Q: The target is a DUF4349 domain-containing protein from Flavobacterium: MKKIIAVILVVLCNPILHAQDNLNKELNKLFLDLKLELVPDKMMKSSNLKFEKFVRDIPDFQDKETIFLTEFTENKAVKSKIVAGEIQIIQREGNIKQGIYRVVQDLKFQTLEDLQYEYNRLSKQYEKLARYIKTDTNEDGNEYFINHITKTITIKDKLKSIKLDFSYSVPRKKETGYHLFISYSF

The starting minibinder is: MKIYKMKEAIKMTKEERIAVLEKTIKESPDNFYIMLNRFKIYDLTEDEIKKLEKKFDEYVKKKKEEKQ

A: Every structure and every verdict on binding here comes from computed predictions, not from measurement.

Q: The first round is D30M, in the binder's third helix, where D30 rests against the target's R172. Would it be worth keeping for predicted binding?

A: No, predicted binding declines sharply, so the starting design remains the template, the best so far on which each round builds. The variant has no reliable pose from which to read contacts. Aspartate's negative charge may suit the neighboring arginine better than neutral methionine does.

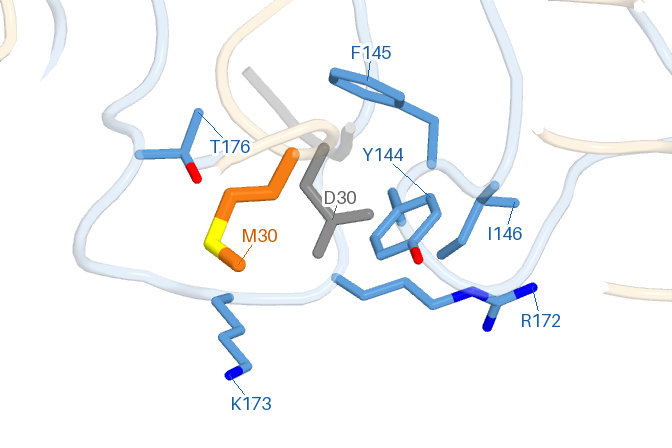
D30M is shown with the old side chain gray, the new one orange, and target residues including R172, K173 and T176 blue. Here and below, any dashes link polar atoms that lie close in one sampled model; the text follows the consensus of the predictions, so the two can differ.

Q: In the same helix, I34 lies against the target's T176. Is I34A something I'd regret ordering, going by the predictions?

A: Probably; modelled binding gets much worse, and the binder's placement becomes uncertain. Alanine's single methyl group likely leaves a gap where isoleucine supplies nonpolar packing.

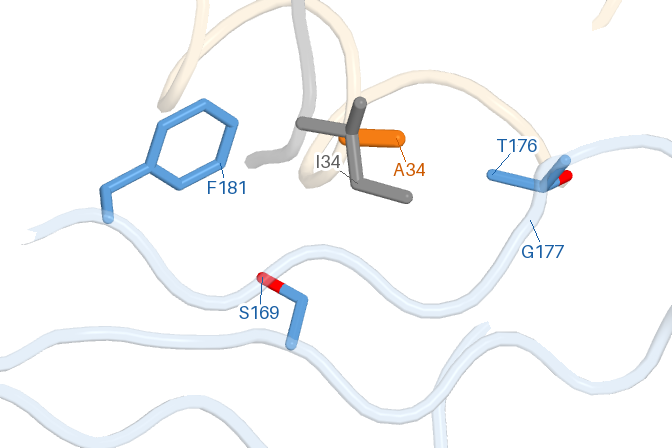
I34A is shown near target residues S169, T176 and F181.

Q: I10, in the binder's first helix, touches the target's F54, I67 and Q88 and makes a backbone hydrogen bond to R56. N31, in the third, hydrogen-bonds to the target's T176. Can you tell me whether I10R+N31L improves or worsens predicted binding?

A: It worsens the prediction greatly, leaving no dependable pose. Arginine brings charge to a largely nonpolar patch, and leucine's side chain cannot hydrogen-bond, so either could be responsible.

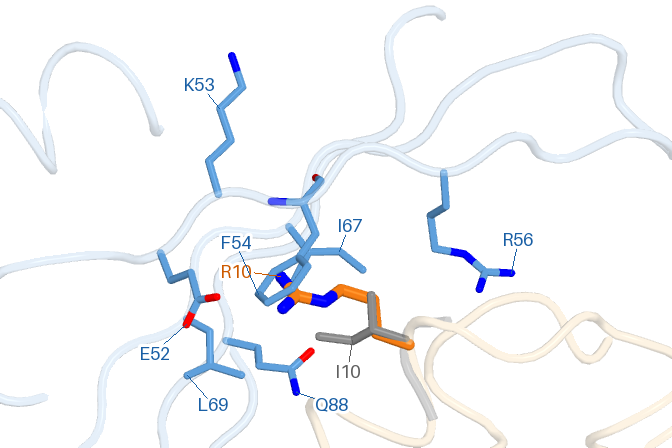
I10R is overlaid on the template's pose near target residues F54, I67 and Q88.

Q: The binder's first-helix M6 contacts the target's E86 and Q88. Its loop residue Y42 touches the target's I67 and I90, with a hydrogen bond to Q88 and a backbone one to R102. Does M6Q+Y42I bring stronger predicted binding than the template's?

A: No, computed binding weakens severely, and the new contacts are unclear. Glutamine's polarity or the loss of tyrosine's ring and hydroxyl might explain it, but the pair cannot be separated.

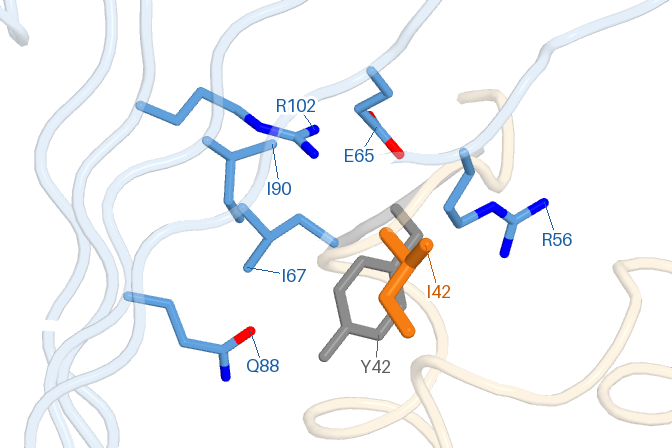
Y42I is shown among target residues I67, Q88, I90 and R102.

Q: The binder's loop residue D43 forms a salt bridge with the target's R56 and touches I58. If D43E were adopted, would it be worth keeping?

A: No, predicted binding declines, and no pose is convincing. The charge is unchanged, so glutamate's extra length may fit poorly here.

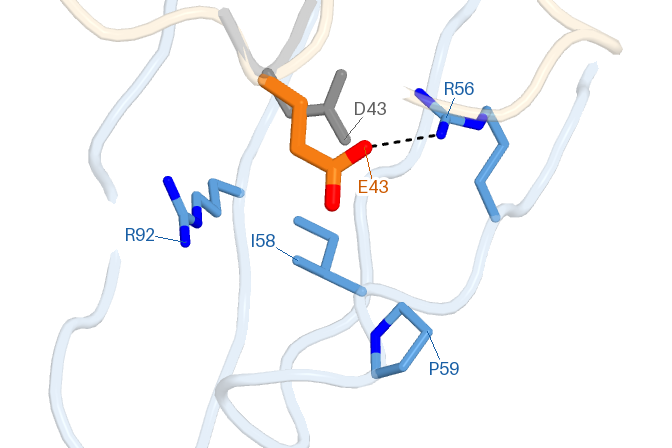
D43E is shown beside target residues R56 and I58.

Q: M6E+A9G changes the binder's first helix, where M6 meets the target's E86 and Q88 and A9 has no consistent partner. Would I regret ordering it?

A: Probably; expected binding gets far worse, with no settled placement. Glutamate could repel the target's E86, while glycine could loosen the helix.

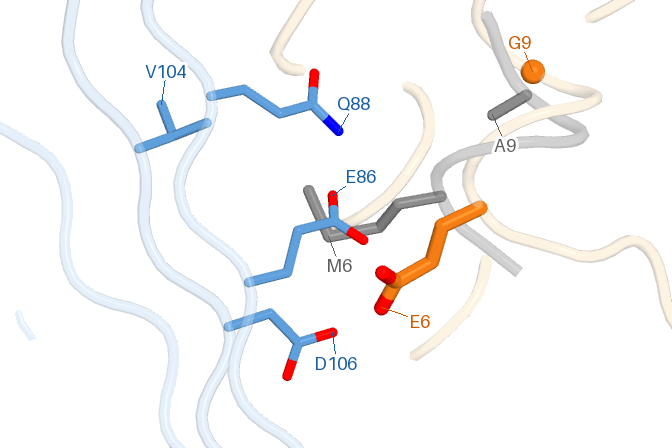
M6E+A9G is shown with target residues E86, Q88, V104 and D106.

Q: R38, in the binder's third helix, has a salt bridge to the target's D106, a hydrogen bond to H179 and contact with F181. Does R38I improve or worsen predicted binding?

A: It improves the prediction, and this variant becomes the template. I38 keeps only the F181 contact. Elsewhere, the binder's M6 reaches the target's V104, K7 gains a backbone hydrogen bond to the target's E86, and Y42 meets the target's R56. A compact nonpolar side chain may let the surfaces settle together, outweighing the lost polar bonds.

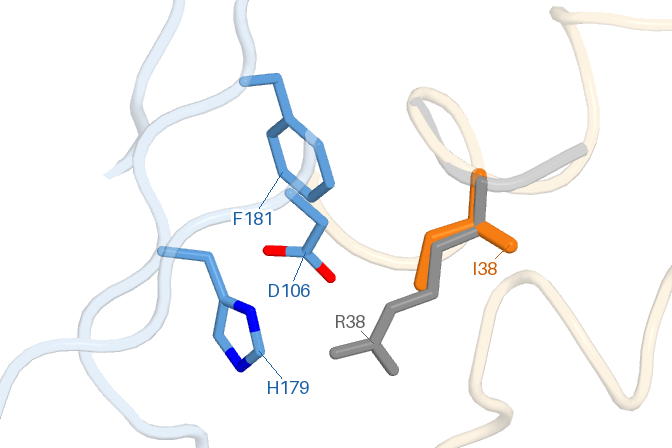
R38I is shown with target residues D106, H179 and F181.

Q: The binder's third-helix Y33 now lies against the target's F145 and H148, while D43 still pairs with the target's R56 and touches I58. Does Y33S+D43I give stronger modelled binding than the new template?

A: No, it is predicted to bind far more weakly, and its pose is unresolved. Removing an aromatic ring and removing a salt bridge are both plausible costs.

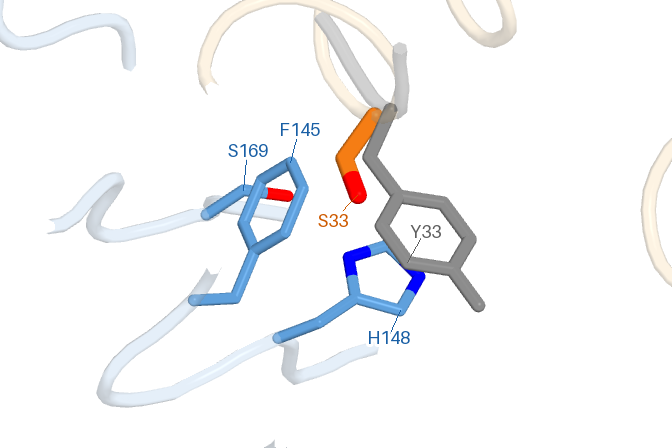
Y33S is laid onto the template's pose beside target residues F145, H148 and S169.

Q: K7, in the binder's first helix, forms a salt bridge with the target's E52, touches F54 and L69, and has that backbone bond to E86. Would K7L+Y33W, which also enlarges the ring facing the target's F145 and H148, be worth keeping?

A: No, computed binding falls steeply, with no trustworthy arrangement. Leucine cannot keep the charge pair, and tryptophan may be too bulky.

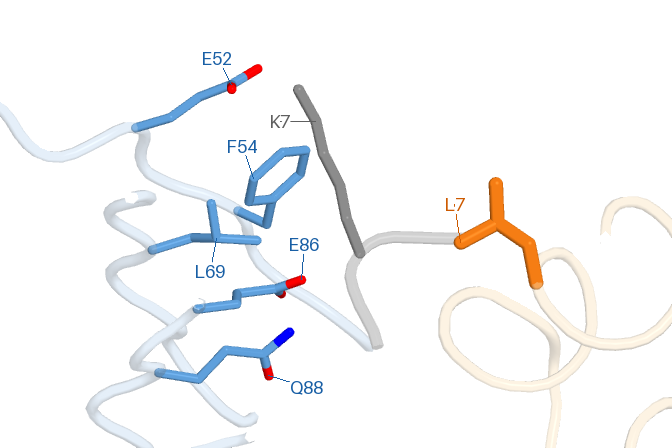
K7L is superimposed on the template's pose near target residues E52, F54 and L69.

Q: I3L+Y33D alters a binder loop residue touching the target's T176, along with the tyrosine against F145 and H148. Is that an order I'd regret?

A: Probably; predicted binding is much poorer, and the contacts cannot be assigned. Aspartate seems a poor substitute for aromatic packing, although the milder I3L could contribute.

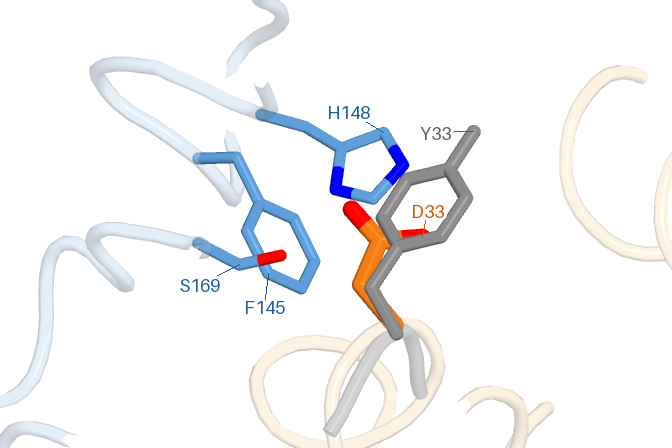
Y33D is placed on the template's pose with target residues F145, H148 and S169.

Q: Y33V+Y42F replaces that same tyrosine and the binder's Y42, which now touches the target's R56 and I67 and hydrogen-bonds to Q88. Is predicted binding better or worse?

A: Far worse in the model, which offers no firm pose. Phenylalanine lacks the hydrogen-bonding hydroxyl and valine lacks the ring's reach, so either loss may matter.

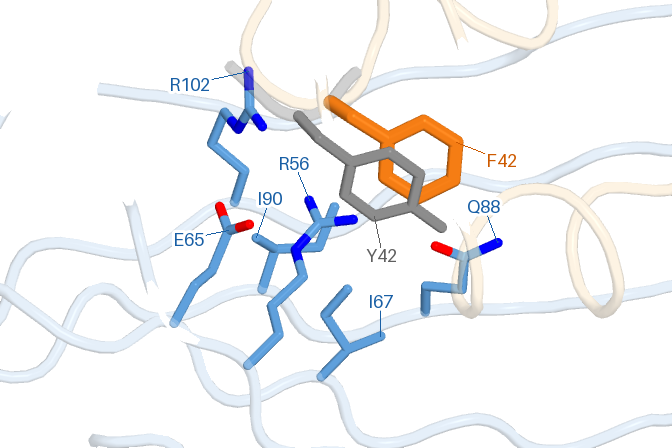
Y42F is shown near target residues R56, I67 and Q88.

Q: Y33M+K63R again changes the partner of the target's F145 and H148, plus a fourth-helix lysine that only grazes the target's E143 and Y144. Does it bring stronger expected binding than the template's?

A: No, expected binding weakens. M33 keeps H148 but loses F145, and R63 finds no lasting partner. The binder's M6 and Y42 also lose the target's V104 and R56, respectively. Methionine may only partly replace the ring, though none of these rounds changes Y33 alone.

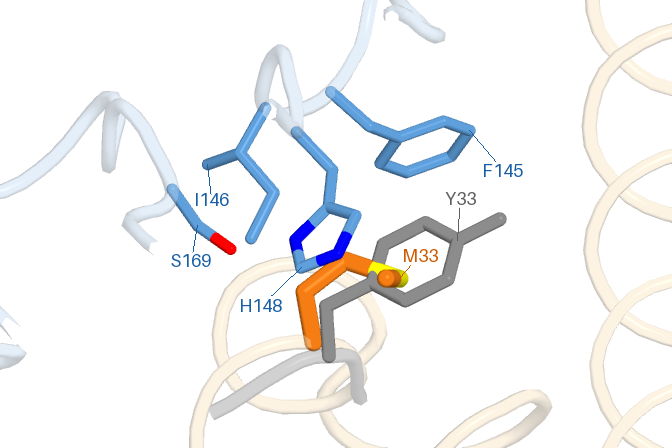
Y33M is shown with target residues F145, I146 and H148.

Q: R17, in the binder's second helix, sits close to the target's R56, another positive charge. If R17Y were adopted, would it be worth keeping?

A: No, modelled binding drops heavily, and the binder cannot be placed reliably. The contacts do not explain this, since the substitution removes an apparent repulsion.

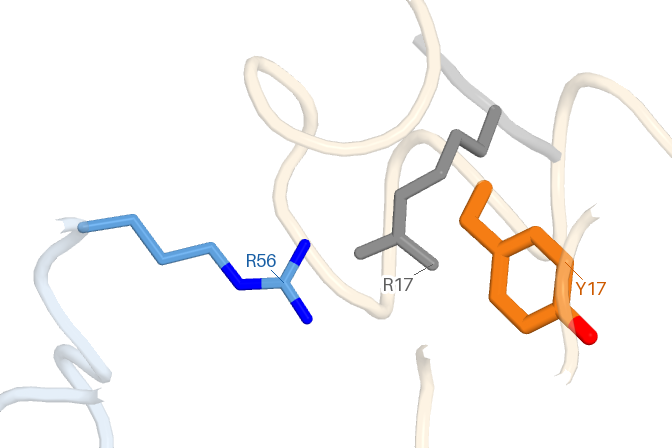
R17Y is shown beside the target's R56.

Q: The binder's loop residue I41 touches the target's V104 and has a backbone hydrogen bond to R102. Its fourth-helix Y59 rests on the target's Y144. Would I regret ordering I41N+Y59F?

A: No, it improves predicted binding, and both substitutions join R38I in the template. N41 keeps V104 without the R102 bond, and F59 makes no consistent contact. The binder's I34 gains the target's F181, while Y42 trades packing against the target's R56 for Q88. That rearrangement may help, but neither substitution can take the credit alone.

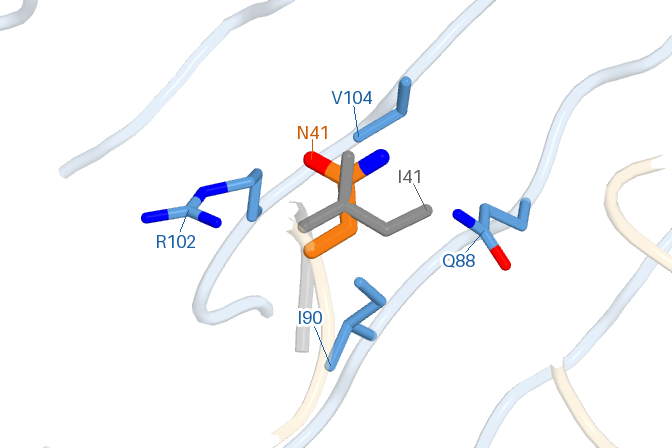
I41N is shown among target residues Q88, R102 and V104.

Q: The binder's M6 now nestles among the target's E86, Q88, V104 and D106, with a backbone hydrogen bond to E86. Can you tell me whether M6K improves or worsens computed binding?

A: It worsens the prediction greatly, even though K6 forms salt bridges with E86 and D106. Its Q88 and V104 contacts disappear. The binder's K7 and I34 gain the target's F54 and T176, respectively, but lose the E86 backbone bond and F181 contact, and D30 loses a hydrogen bond to the target's K173 backbone. The charge pairs probably cannot repay the lost packing and the cost of stripping water from lysine.

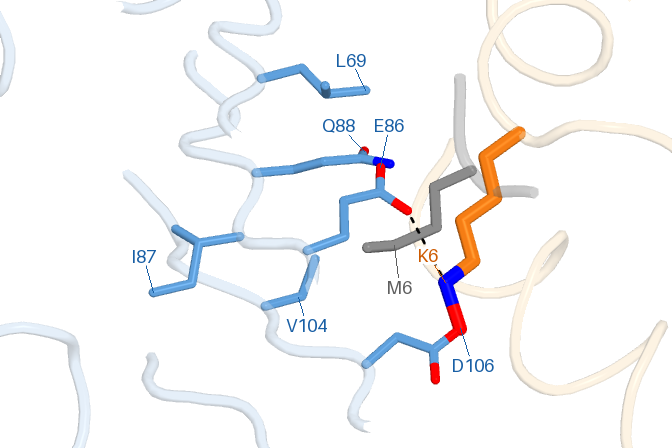
M6K is shown among target residues E86, Q88, V104 and D106.

Q: In the template's third helix, I34 contacts the target's H179 and F181. Does I34E strengthen predicted binding?

A: No, it is expected to be far weaker, with no clear pose. Together with I34A, this suggests that the position needs both bulk and nonpolar character.

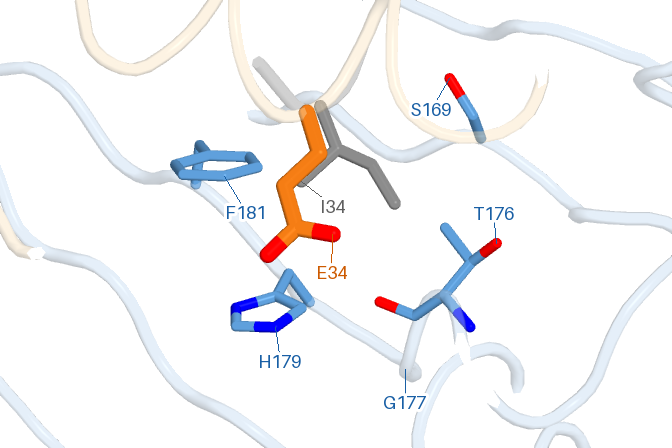
I34E is shown near target residues T176, H179 and F181.

Q: The binder's first-helix I10 touches the target's F54 and I67, and its third-helix N31 touches and hydrogen-bonds to the target's T176. Would I10V+N31Q be worth keeping?

A: Yes, predicted binding improves, and both enter the template. V10 keeps both contacts and regains the backbone hydrogen bond to the target's R56, while Q31 touches T176 without its hydrogen bond. The binder's K5 gains a salt bridge with the target's E71, and Y42 meets R56 again. Unlike I10R+N31L, this pair adjusts size while preserving chemistry, which may refine the fit, though the separate effects are unknown.

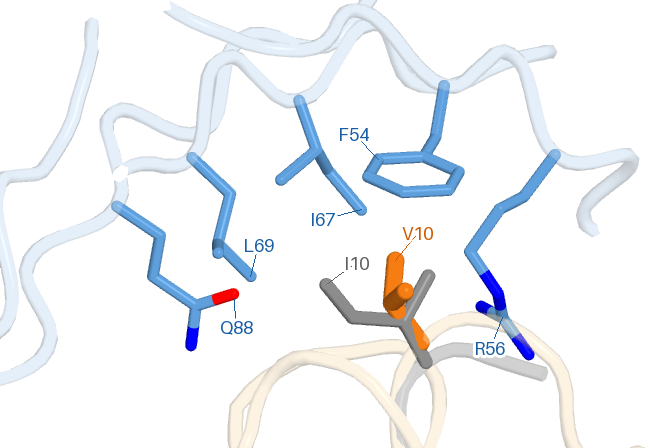
I10V is shown with target residues F54, R56 and I67.

Q: Which design comes out best overall?

A: The one carrying I10V+N31Q+R38I+I41N+Y59F, which has a confidently modelled interface and is predicted to bind far better than the start: MKIYKMKEAVKMTKEERIAVLEKTIKESPDQFYIMLNIFKNYDLTEDEIKKLEKKFDEFVKKKKEEKQ

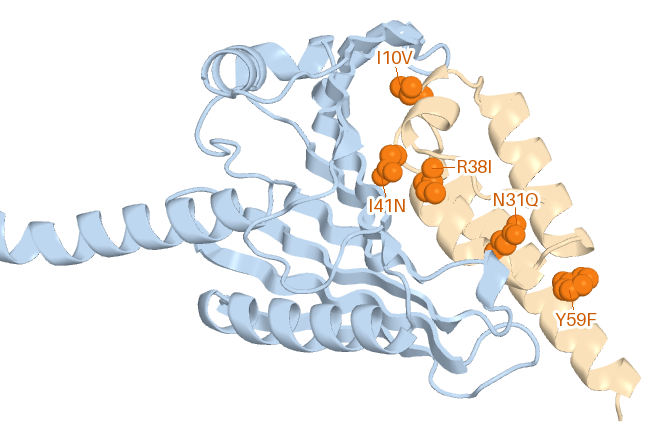
The whole final complex is shown with the target pale blue, the binder pale orange and the substituted side chains as orange spheres.

Q: What does this target want from a binder?

A: The predictions favor nonpolar side chains of moderate size against its strands. The binder's M6 covers the target's Q88, V104 and F181, V10 meets the target's F54 and I67, and the binder's I34 and I38 share F181. They also favor keeping the binder's tyrosines, Y33 against the target's F145 and H148 and Y42 bonded to its Q88, although that evidence comes only from paired substitutions.

Around this core, the favored design has polar residues at D30, Q31 and N41, and its K5, K14 and K67 pair with the target's E71, D60 and E143. Backbone hydrogen bonds reach the target's E86, R56 and, once again, R102, while the binder's fourth helix, including F59, lies along the target's Y144 and F145.

The predictions argue against charge at binder positions 6 and 34, shrinking I34, making D30 nonpolar, lengthening D43 or swapping R17 for tyrosine. Salt bridges alone are a poor guide here: modelled binding improves when R38I gives one up and falls sharply when M6K adds them.